User: What surface of the target, a protein-tyrosine-phosphatase from Pseudoxanthomonas, does this 69-residue minibinder cover?

Target: MKILIVCVGNICRSPMAEAVLRRRLPDGFAISSAGLAARIGDGVHPVAAEVLREQGYAADDHQARQFERAMIDDAELVLTMEQRHSRALMALAPTLRGRLHLLGRWDGQREIRDPCGRPKASFEEAFEQIERAAQLWCARIA

Starting binder: MSELVREILSRVEAFAERVAREGDIDEDTRNAAEYAARLAKEARTEELTSEELVRKLEKVKIASLVIQR

Predicted structure:
Amino acid sequence: MKILIVCVGNICRSPMAEAVLRRRLPDGFAISSAGLAARIGDGVHPVAAEVLREQGYAADDHQARQFERAMIDDAELVLTMEQRHSRALMALAPTLRGRLHLLGRWDGQREIRDPCGRPKASFEEAFEQIERAAQLWCARIA
Amino acid sequence: MSELVREILSRVEAFAERVAREGDIDEDTRNAAEYAARLAKEARTEELTSEELVRKLEKVKIASLVIQR
């Protein structure tokens, strides 16, 4: 199953979600991420990388990339952080209907706020929300 | 490129620049605004193939929707 995870910069939330889902899902899953306005070529944000490492995840191979329409042609599931991200994607490609969901869909439609530029505690909170959301997705699609 | 599209891009550029300068916005919104402003300016001012222009307009549209709430 091919899963595309989308946030804005592709340096904080979506790399964390990518790492968590990649660990929790079996080998038959292909996990990737992109940004709606990506910091192209940047690695994971230093504070996000620190949080990932503290939780036992590797963070060192990521390069932020810009979302392109062609990326959704191959994705069976597209996961976003906030409703405004979902609305932007639906406006671009209405064929996403039924394949596009919040990562937090099963956690009461929780939106996961941008921790970039905020204290480390905000990154820790985002990671906890991502981990919980990923567990709930894995219970449904694994 | 039509004069209407050029005018729309100019308005998007100006709006995105104002958003990028706001002091009370998250980094995602600031990044999207800076990106939208840069791409709108490029789409308006550069000589692009039709295919290049369409791809750039799609990116401008996405970024603009992110900053509008």
């Amino acid at each position: 199953m091919k899963i595309l995870i989308v946030c804005v910069g592709n340096i904080c939330r979506s790399p964390m979600a990518e790492a968590v889902l990649r660990r929790r899902l079996p080998d038959g899953f292909a996990i990737s991420s992109a940004g709606l306005a990506a910091r192209i070529g940047d690695g994971v944000h230093p504070v996000a990388a620190e949080v990932l490492r503290e939780q036992g995840y590797a963070a060192d191979d990521h390069q932020a990339r810009q979302f392109e329409r062609a990326m959704i042609d191959d994705a069976e599931l597209v996961l976003t952080m906030e409703q405004r991200h979902s609305r932007a994607l639906m406006a671009l490609a209405p064929t996403l209907r039924g394949r596009l969901h919040l990562l937090g869909r099963w956690d009461g439609q929780r939106e996961i706020r941008d921790p970039c530029g905020r204290p480390k505690a905000s990154f820790e909170e985002a990671f906890e929300q991502i981990e919980r959301a990923a567990q709930l997705w894995c219970a449904r699609i694994a | 490129m039509s004069e209407l599209v050029r005018e729309i891009l100019s308005r998007v550029e100006a709006f995105a620049e104002r958003v990028a300068r706001e002091g009370d916005i998250d980094e995602d919104t600031r990044n999207a605004a800076e990106y939208a402003a840069r791409l709108a300016k490029e789409a308006r001012t550069e000589e692009l193939t039709s295919e290049e222009l369409v791809r750039k307009l799609e990116k401008v549209k996405i970024a603009s929707l992110v900053i509008q709430r």

Reply: It covers several loops and adjoining helices. The target offers a hydrophobic patch at L36, F67 and L92, with charged groups such as E68, R69, R84 and D114 elsewhere on the surface. The binder faces it with its second and third helices. All structures and binding effects described here are computational predictions, not measurements.

User: Taking the starting binder as the parent sequence, what do A32->L and I62->F do?

Reply: Predicted affinity is about the same, so neither is kept. In the third helix, F62 retains isoleucine's contacts with target L36, F67 and L92 and adds A88 and L89. In the second, L32 only grazes target V8. The pose shifts and binder D26 loses its salt bridge to target R84, so gains and losses may cancel.

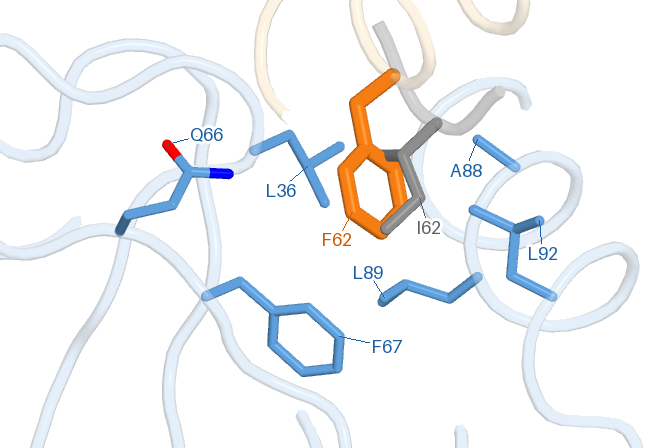
I62->F near target L36, F67, A88, L89 and L92, with the old side chain gray, the new one orange and target residues blue. Dashes in these pictures mark polar contacts in a single prediction; the text follows the consensus of the predictions, so the two can differ.

User: What about E58->D with L65->V, both in the third helix?

Reply: The pair is predicted to boost binding and enters the parent sequence. The shorter D58 preserves the salt bridge to target R69, while V65 touches target R87 as well as leucine's partner, A88. Compact side chains may seat this helix better, though neither mutation is tested alone.

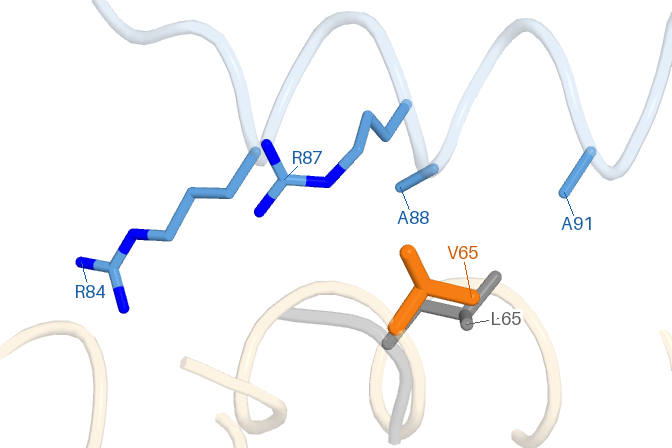
L65->V near target R84, R87, A88 and A91.

User: How does Y35->R fare in the second helix?

Reply: Predicted affinity is lower, and tyrosine stays. Arginine still lies against target A37 and hydrogen-bonds to the backbone of A38, but gives up the packing and hydrogen bond with target Q66. A ring may suit this spot better than a flexible, charged chain.

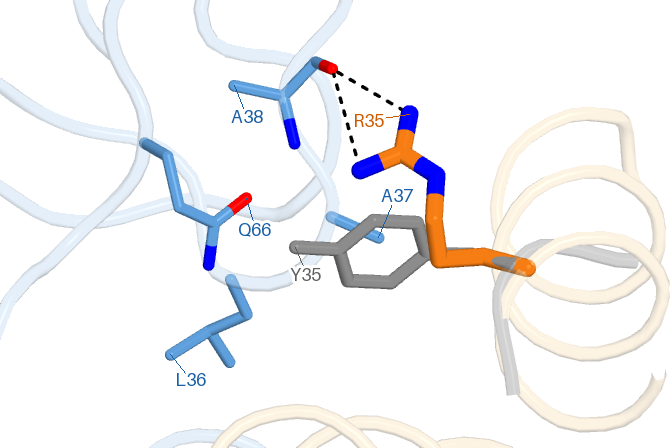
Y35->R near target L36, A37, A38 and Q66.

User: And K61->R together with I62->K?

Reply: This variant is expected to be a much weaker binder, with no reliable placement on the target, and is dropped. Binder I62 sits in the hydrophobic patch, where burying a lysine's charge is probably costly, although K61->R may contribute.

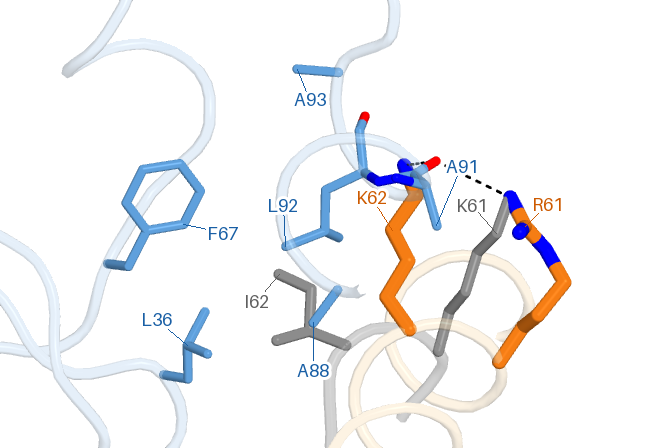
I62->K and K61->R near target L36, F67, A91 and L92.

User: What happens with D28->E and D58->N?

Reply: Predicted affinity decreases sharply, so both are rejected. The binder adopts another pose, with E28 pairing with target R105 and N58 touching target M1 and E76. The aspartates' salt bridges to target R13 and R69 are gone. Extra length at 28 or lost charge at 58 could be responsible.

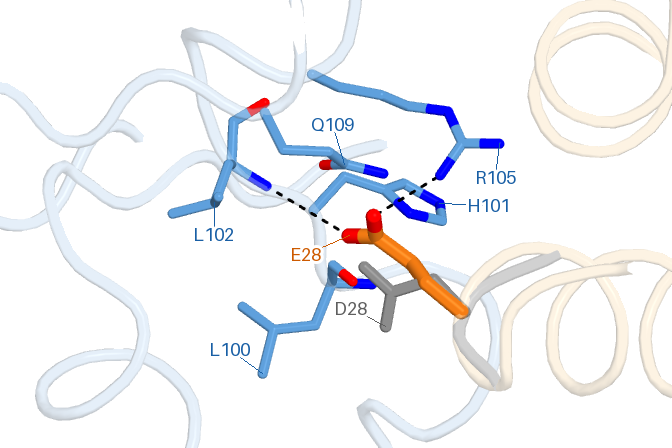
D28->E near target L100, H101, L102 and R105, with the old binder laid onto the new pose.

User: What does K61->R do alone?

Reply: It is predicted to diminish binding, so lysine remains. Both side chains rest against target A91 and hydrogen-bond to its backbone, leaving the loss unexplained by contacts. It is milder than the loss alongside I62->K, which suggests that lysine at 62 does harm of its own.

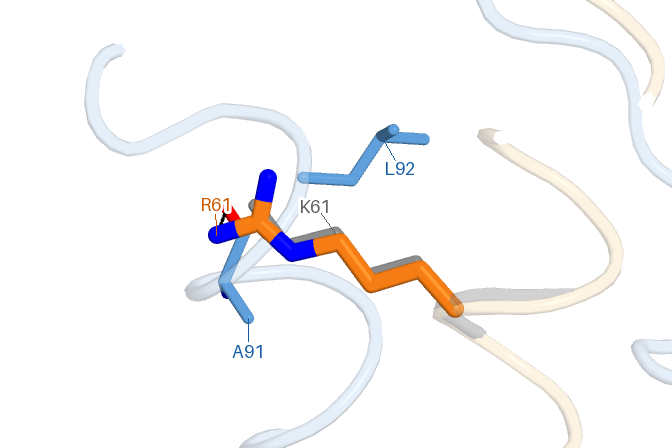
K61->R near target A91 and L92.

User: How about A32->G?

Reply: Predicted affinity is far lower, the complex is uncertain, and the mutation is discarded. Alanine only brushes target V8 and A37, so lost contact seems an insufficient reason. Glycine's flexibility may instead destabilize the second helix.

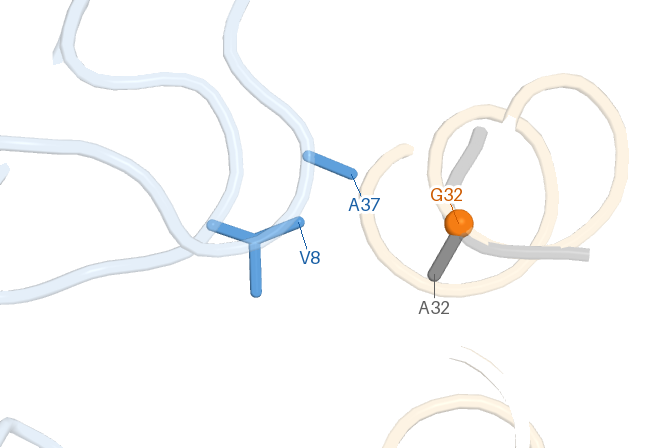
A32->G near target V8 and A37.

User: What follows from D26->N with K59->R?

Reply: The result is expected to be a weaker binder, and the parent sequence stands. In the loop before the second helix, neutral N26 loses aspartate's salt bridge to target R84. In the third helix, R59 reproduces lysine's contact with target Q66 and salt bridge to E68. The missing charge at 26 is therefore the likelier cause.

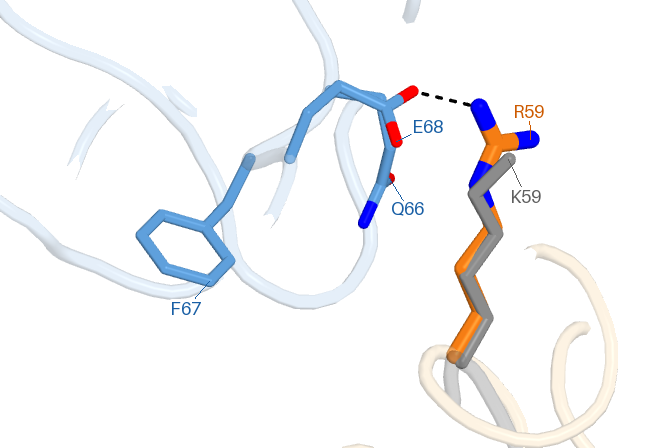
K59->R near target Q66, F67 and E68.

User: And K59->R with N31->R?

Reply: Predicted affinity increases, and both mutations carry forward. In the second helix, N31 hardly reaches target R39, whereas R31 lies along target A37 and R39 and hydrogen-bonds to the backbone of A37 and A38. Those bonds plausibly outweigh the nearby like charge of R39. Binder R59 again keeps lysine's partners, so R31 looks more influential, though it is not isolated.

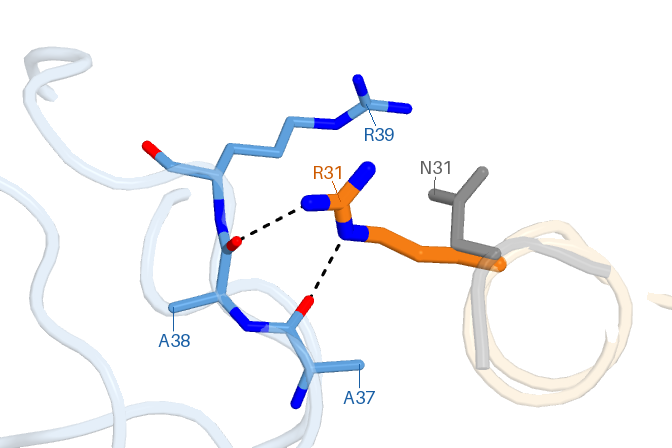
N31->R near target A37, A38 and R39.

User: What does a step with D28->S and Y35->H give?

Reply: Predicted affinity is higher, making this the new parent sequence. Binder D28 pairs with target R13 but also sits near the negative E82 and D114. Serine gives up that salt bridge, avoids the repulsion and hydrogen-bonds to target R84 and D114, apparently a good trade. Binder H35 keeps a ring against target A37 but loses Q66. Their separate contributions are unknown.

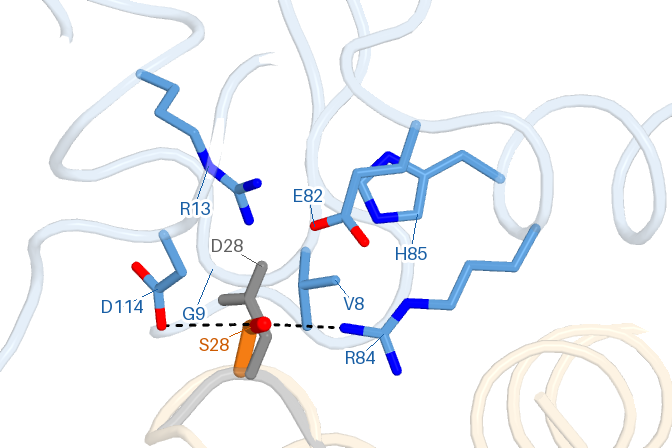
D28->S near target V8, R13, E82, R84 and D114.

User: How do R55->Q and I62->M compare?

Reply: Predicted affinity is essentially unchanged, and neither is adopted. Binder position 55 only skims target E68 with either residue. Methionine covers isoleucine's hydrophobic patch and adds target A88, again suggesting tolerance for different nonpolar shapes.

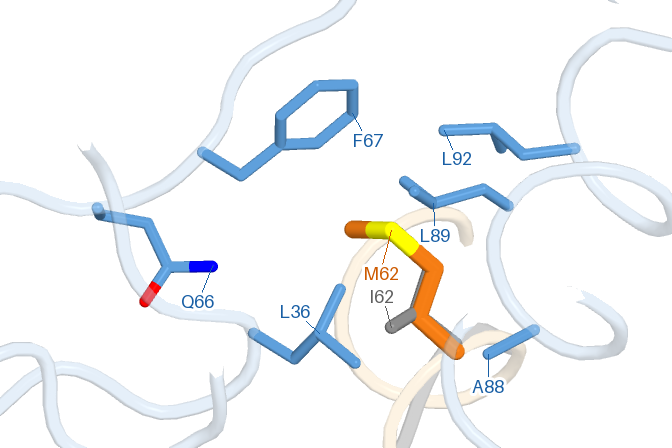
I62->M near target L36, F67, A88 and L92.

User: What about S28->F plus R59->Q?

Reply: Together they are predicted to diminish binding greatly and are set aside. No dependable pose emerges. Phenylalanine lacks serine's hydroxyl and may crowd the site by target V8 and D114, while glutamine cannot form the salt bridge to target E68. Either could matter.

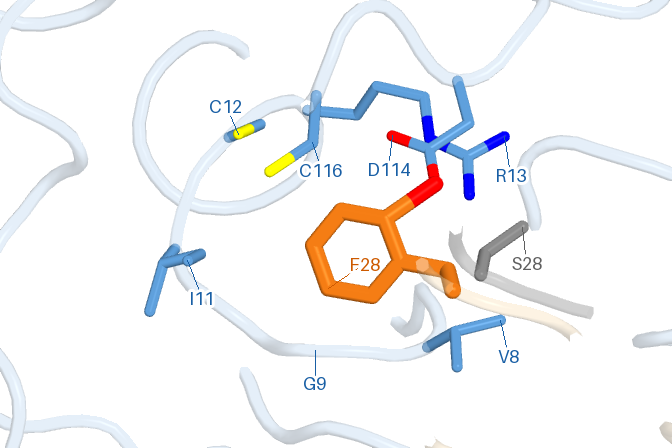
S28->F near target V8, R13, D114 and C116.

User: What does R69->M do at the binder's C-terminus?

Reply: Predicted affinity holds level, so the parent sequence is unchanged. Arginine has a backbone hydrogen bond with target R87, while methionine makes no lasting contact. This end of the binder seems to contribute little.

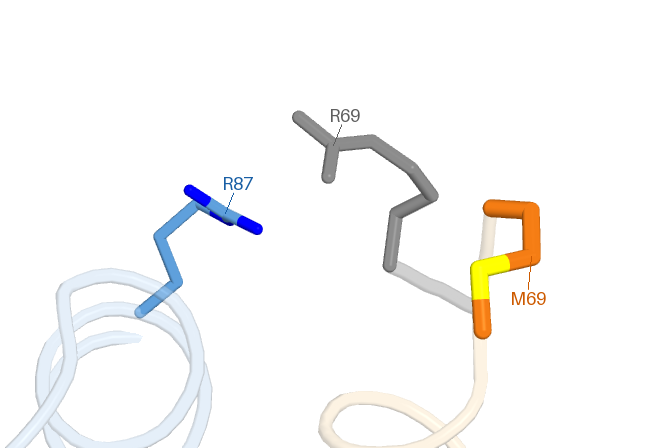
Binder R69->M near target R87.

User: And S28->E with I62->R?

Reply: Predicted affinity decreases steeply, no trustworthy complex forms in the prediction, and both are rejected. Glutamate would return negative charge to the neighborhood of target E82 and D114, and arginine would put charge in the hydrophobic patch. Both are plausible liabilities that this step cannot separate.

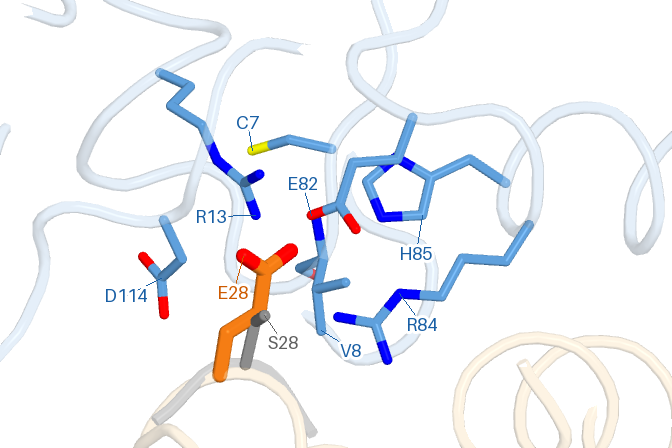
S28->E near target R13, E82, R84 and D114, with the variant laid onto the earlier design's pose.

User: How does E27->P with I62->L turn out?

Reply: This is expected to be a weaker binder and is not kept. At the start of the second helix, proline still touches target C116 but loses glutamate's salt bridge to target R39. Leucine retains the hydrophobic patch and adds target A88 and L89. Losing contact with R39 may be the cost, though leucine's shape could also matter.

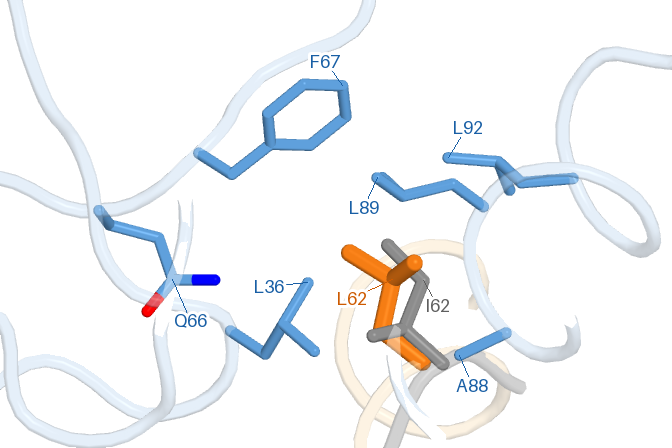
I62->L near target L36, F67, A88, L89 and L92.

User: What about S28->V by itself?

Reply: Predicted affinity is much lower, with the binder's position unresolved, so serine stays. Valine is only a little larger, but it is branched and has no hydroxyl for target R84 and D114. The site appears to need a small, polar side chain.

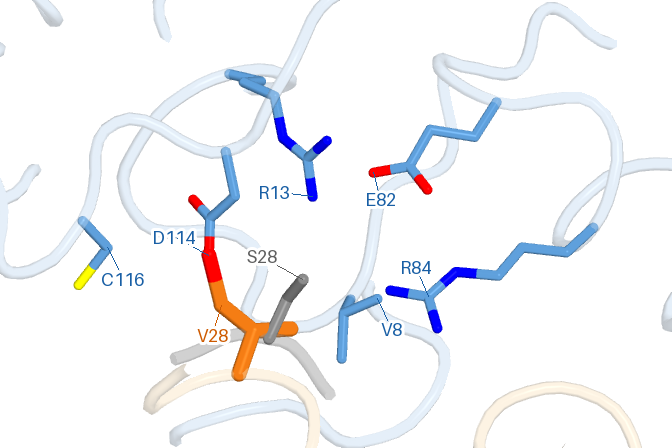
S28->V near target V8, R13, R84 and D114.

User: And E27->W?

Reply: Tryptophan is predicted to boost binding and joins the parent sequence. Glutamate's salt bridge disappears, but the broad ring lies against target R39 and C116 and also reaches G9 and I11. This wider packing probably more than repays the lost charge pair, something the small proline ring could not offer.

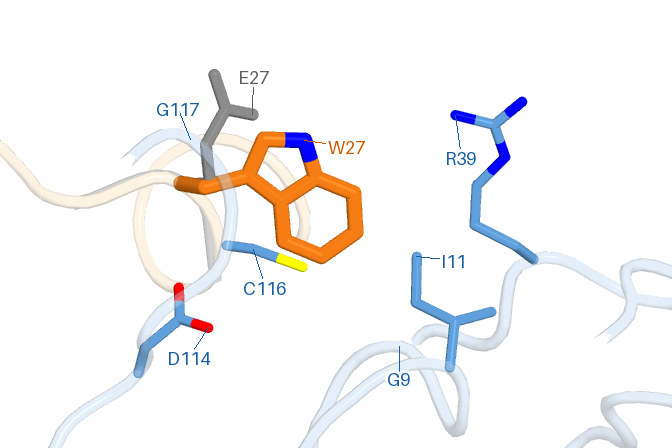
E27->W near target G9, I11, R39 and C116.

User: What do R59->H and V66->P do?

Reply: Predicted affinity is far lower, without a credible pose, and neither is retained. Histidine is shorter and mostly neutral, a poor partner for target E68. Proline may distort the third helix where binder V66 touches target R84 and bonds to it through the backbone. Both could contribute.

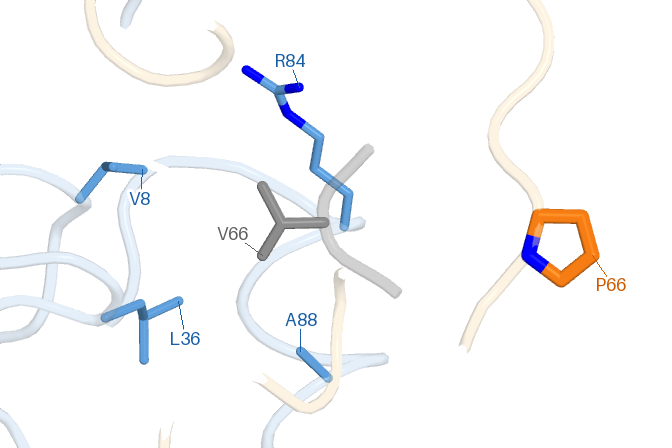
V66->P near target V8, L36, R84 and A88, with the variant laid onto the earlier design's pose.

User: Which design comes out best overall?

Reply: The one carrying E27->W, D28->S, N31->R, Y35->H, E58->D, K59->R and L65->V. Its predicted affinity is much higher than the starting binder's, and its interface is modelled with confidence.

Final binder: MSELVREILSRVEAFAERVAREGDIDWSTRRAAEHAARLAKEARTEELTSEELVRKLDRVKIASVVIQR

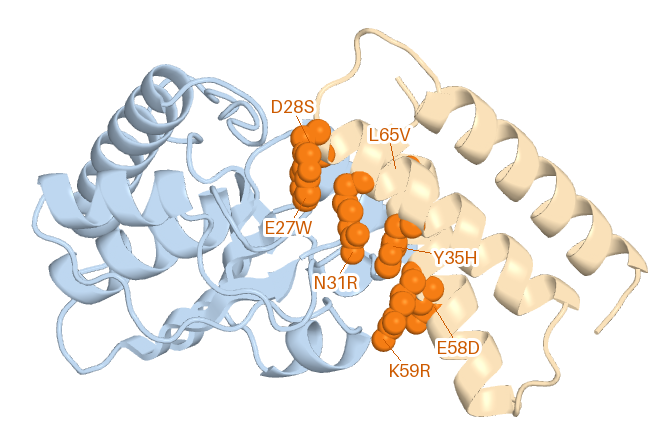
The final complex, with the target pale blue, the binder pale orange and side chains that differ from the start as orange spheres.

User: So what does this target want from a binder?

Reply: Along the binder's second helix, the predictions favor a broad aromatic at 27 against target G9, I11, R39 and C116, and a small hydrogen-bonding residue at 28 by target R84 and D114. They also favor arginine at 31, reaching the backbone of target A37 and A38, and a ring at 35. Just before this helix, an acid at 26 pairs with target R84.

Along the third, they favor an acid at 58 for target R69, a long basic side chain at 59 for target E68, and lysine at 61 by target A91. Position 62 suits a hydrophobic residue against target L36, F67 and L92, with no evident gain from exceeding isoleucine's size. Valines at 65 and 66 meet the target's helix at R84, R87 and A88.

The clearest things to avoid are valine at 28, glycine at 32, and arginine at 35 or 61. Paired mutations also argue, less directly, against glutamate or phenylalanine at 28, positive charge at 62, proline at 66, and neutralizing 26, 58 or 59.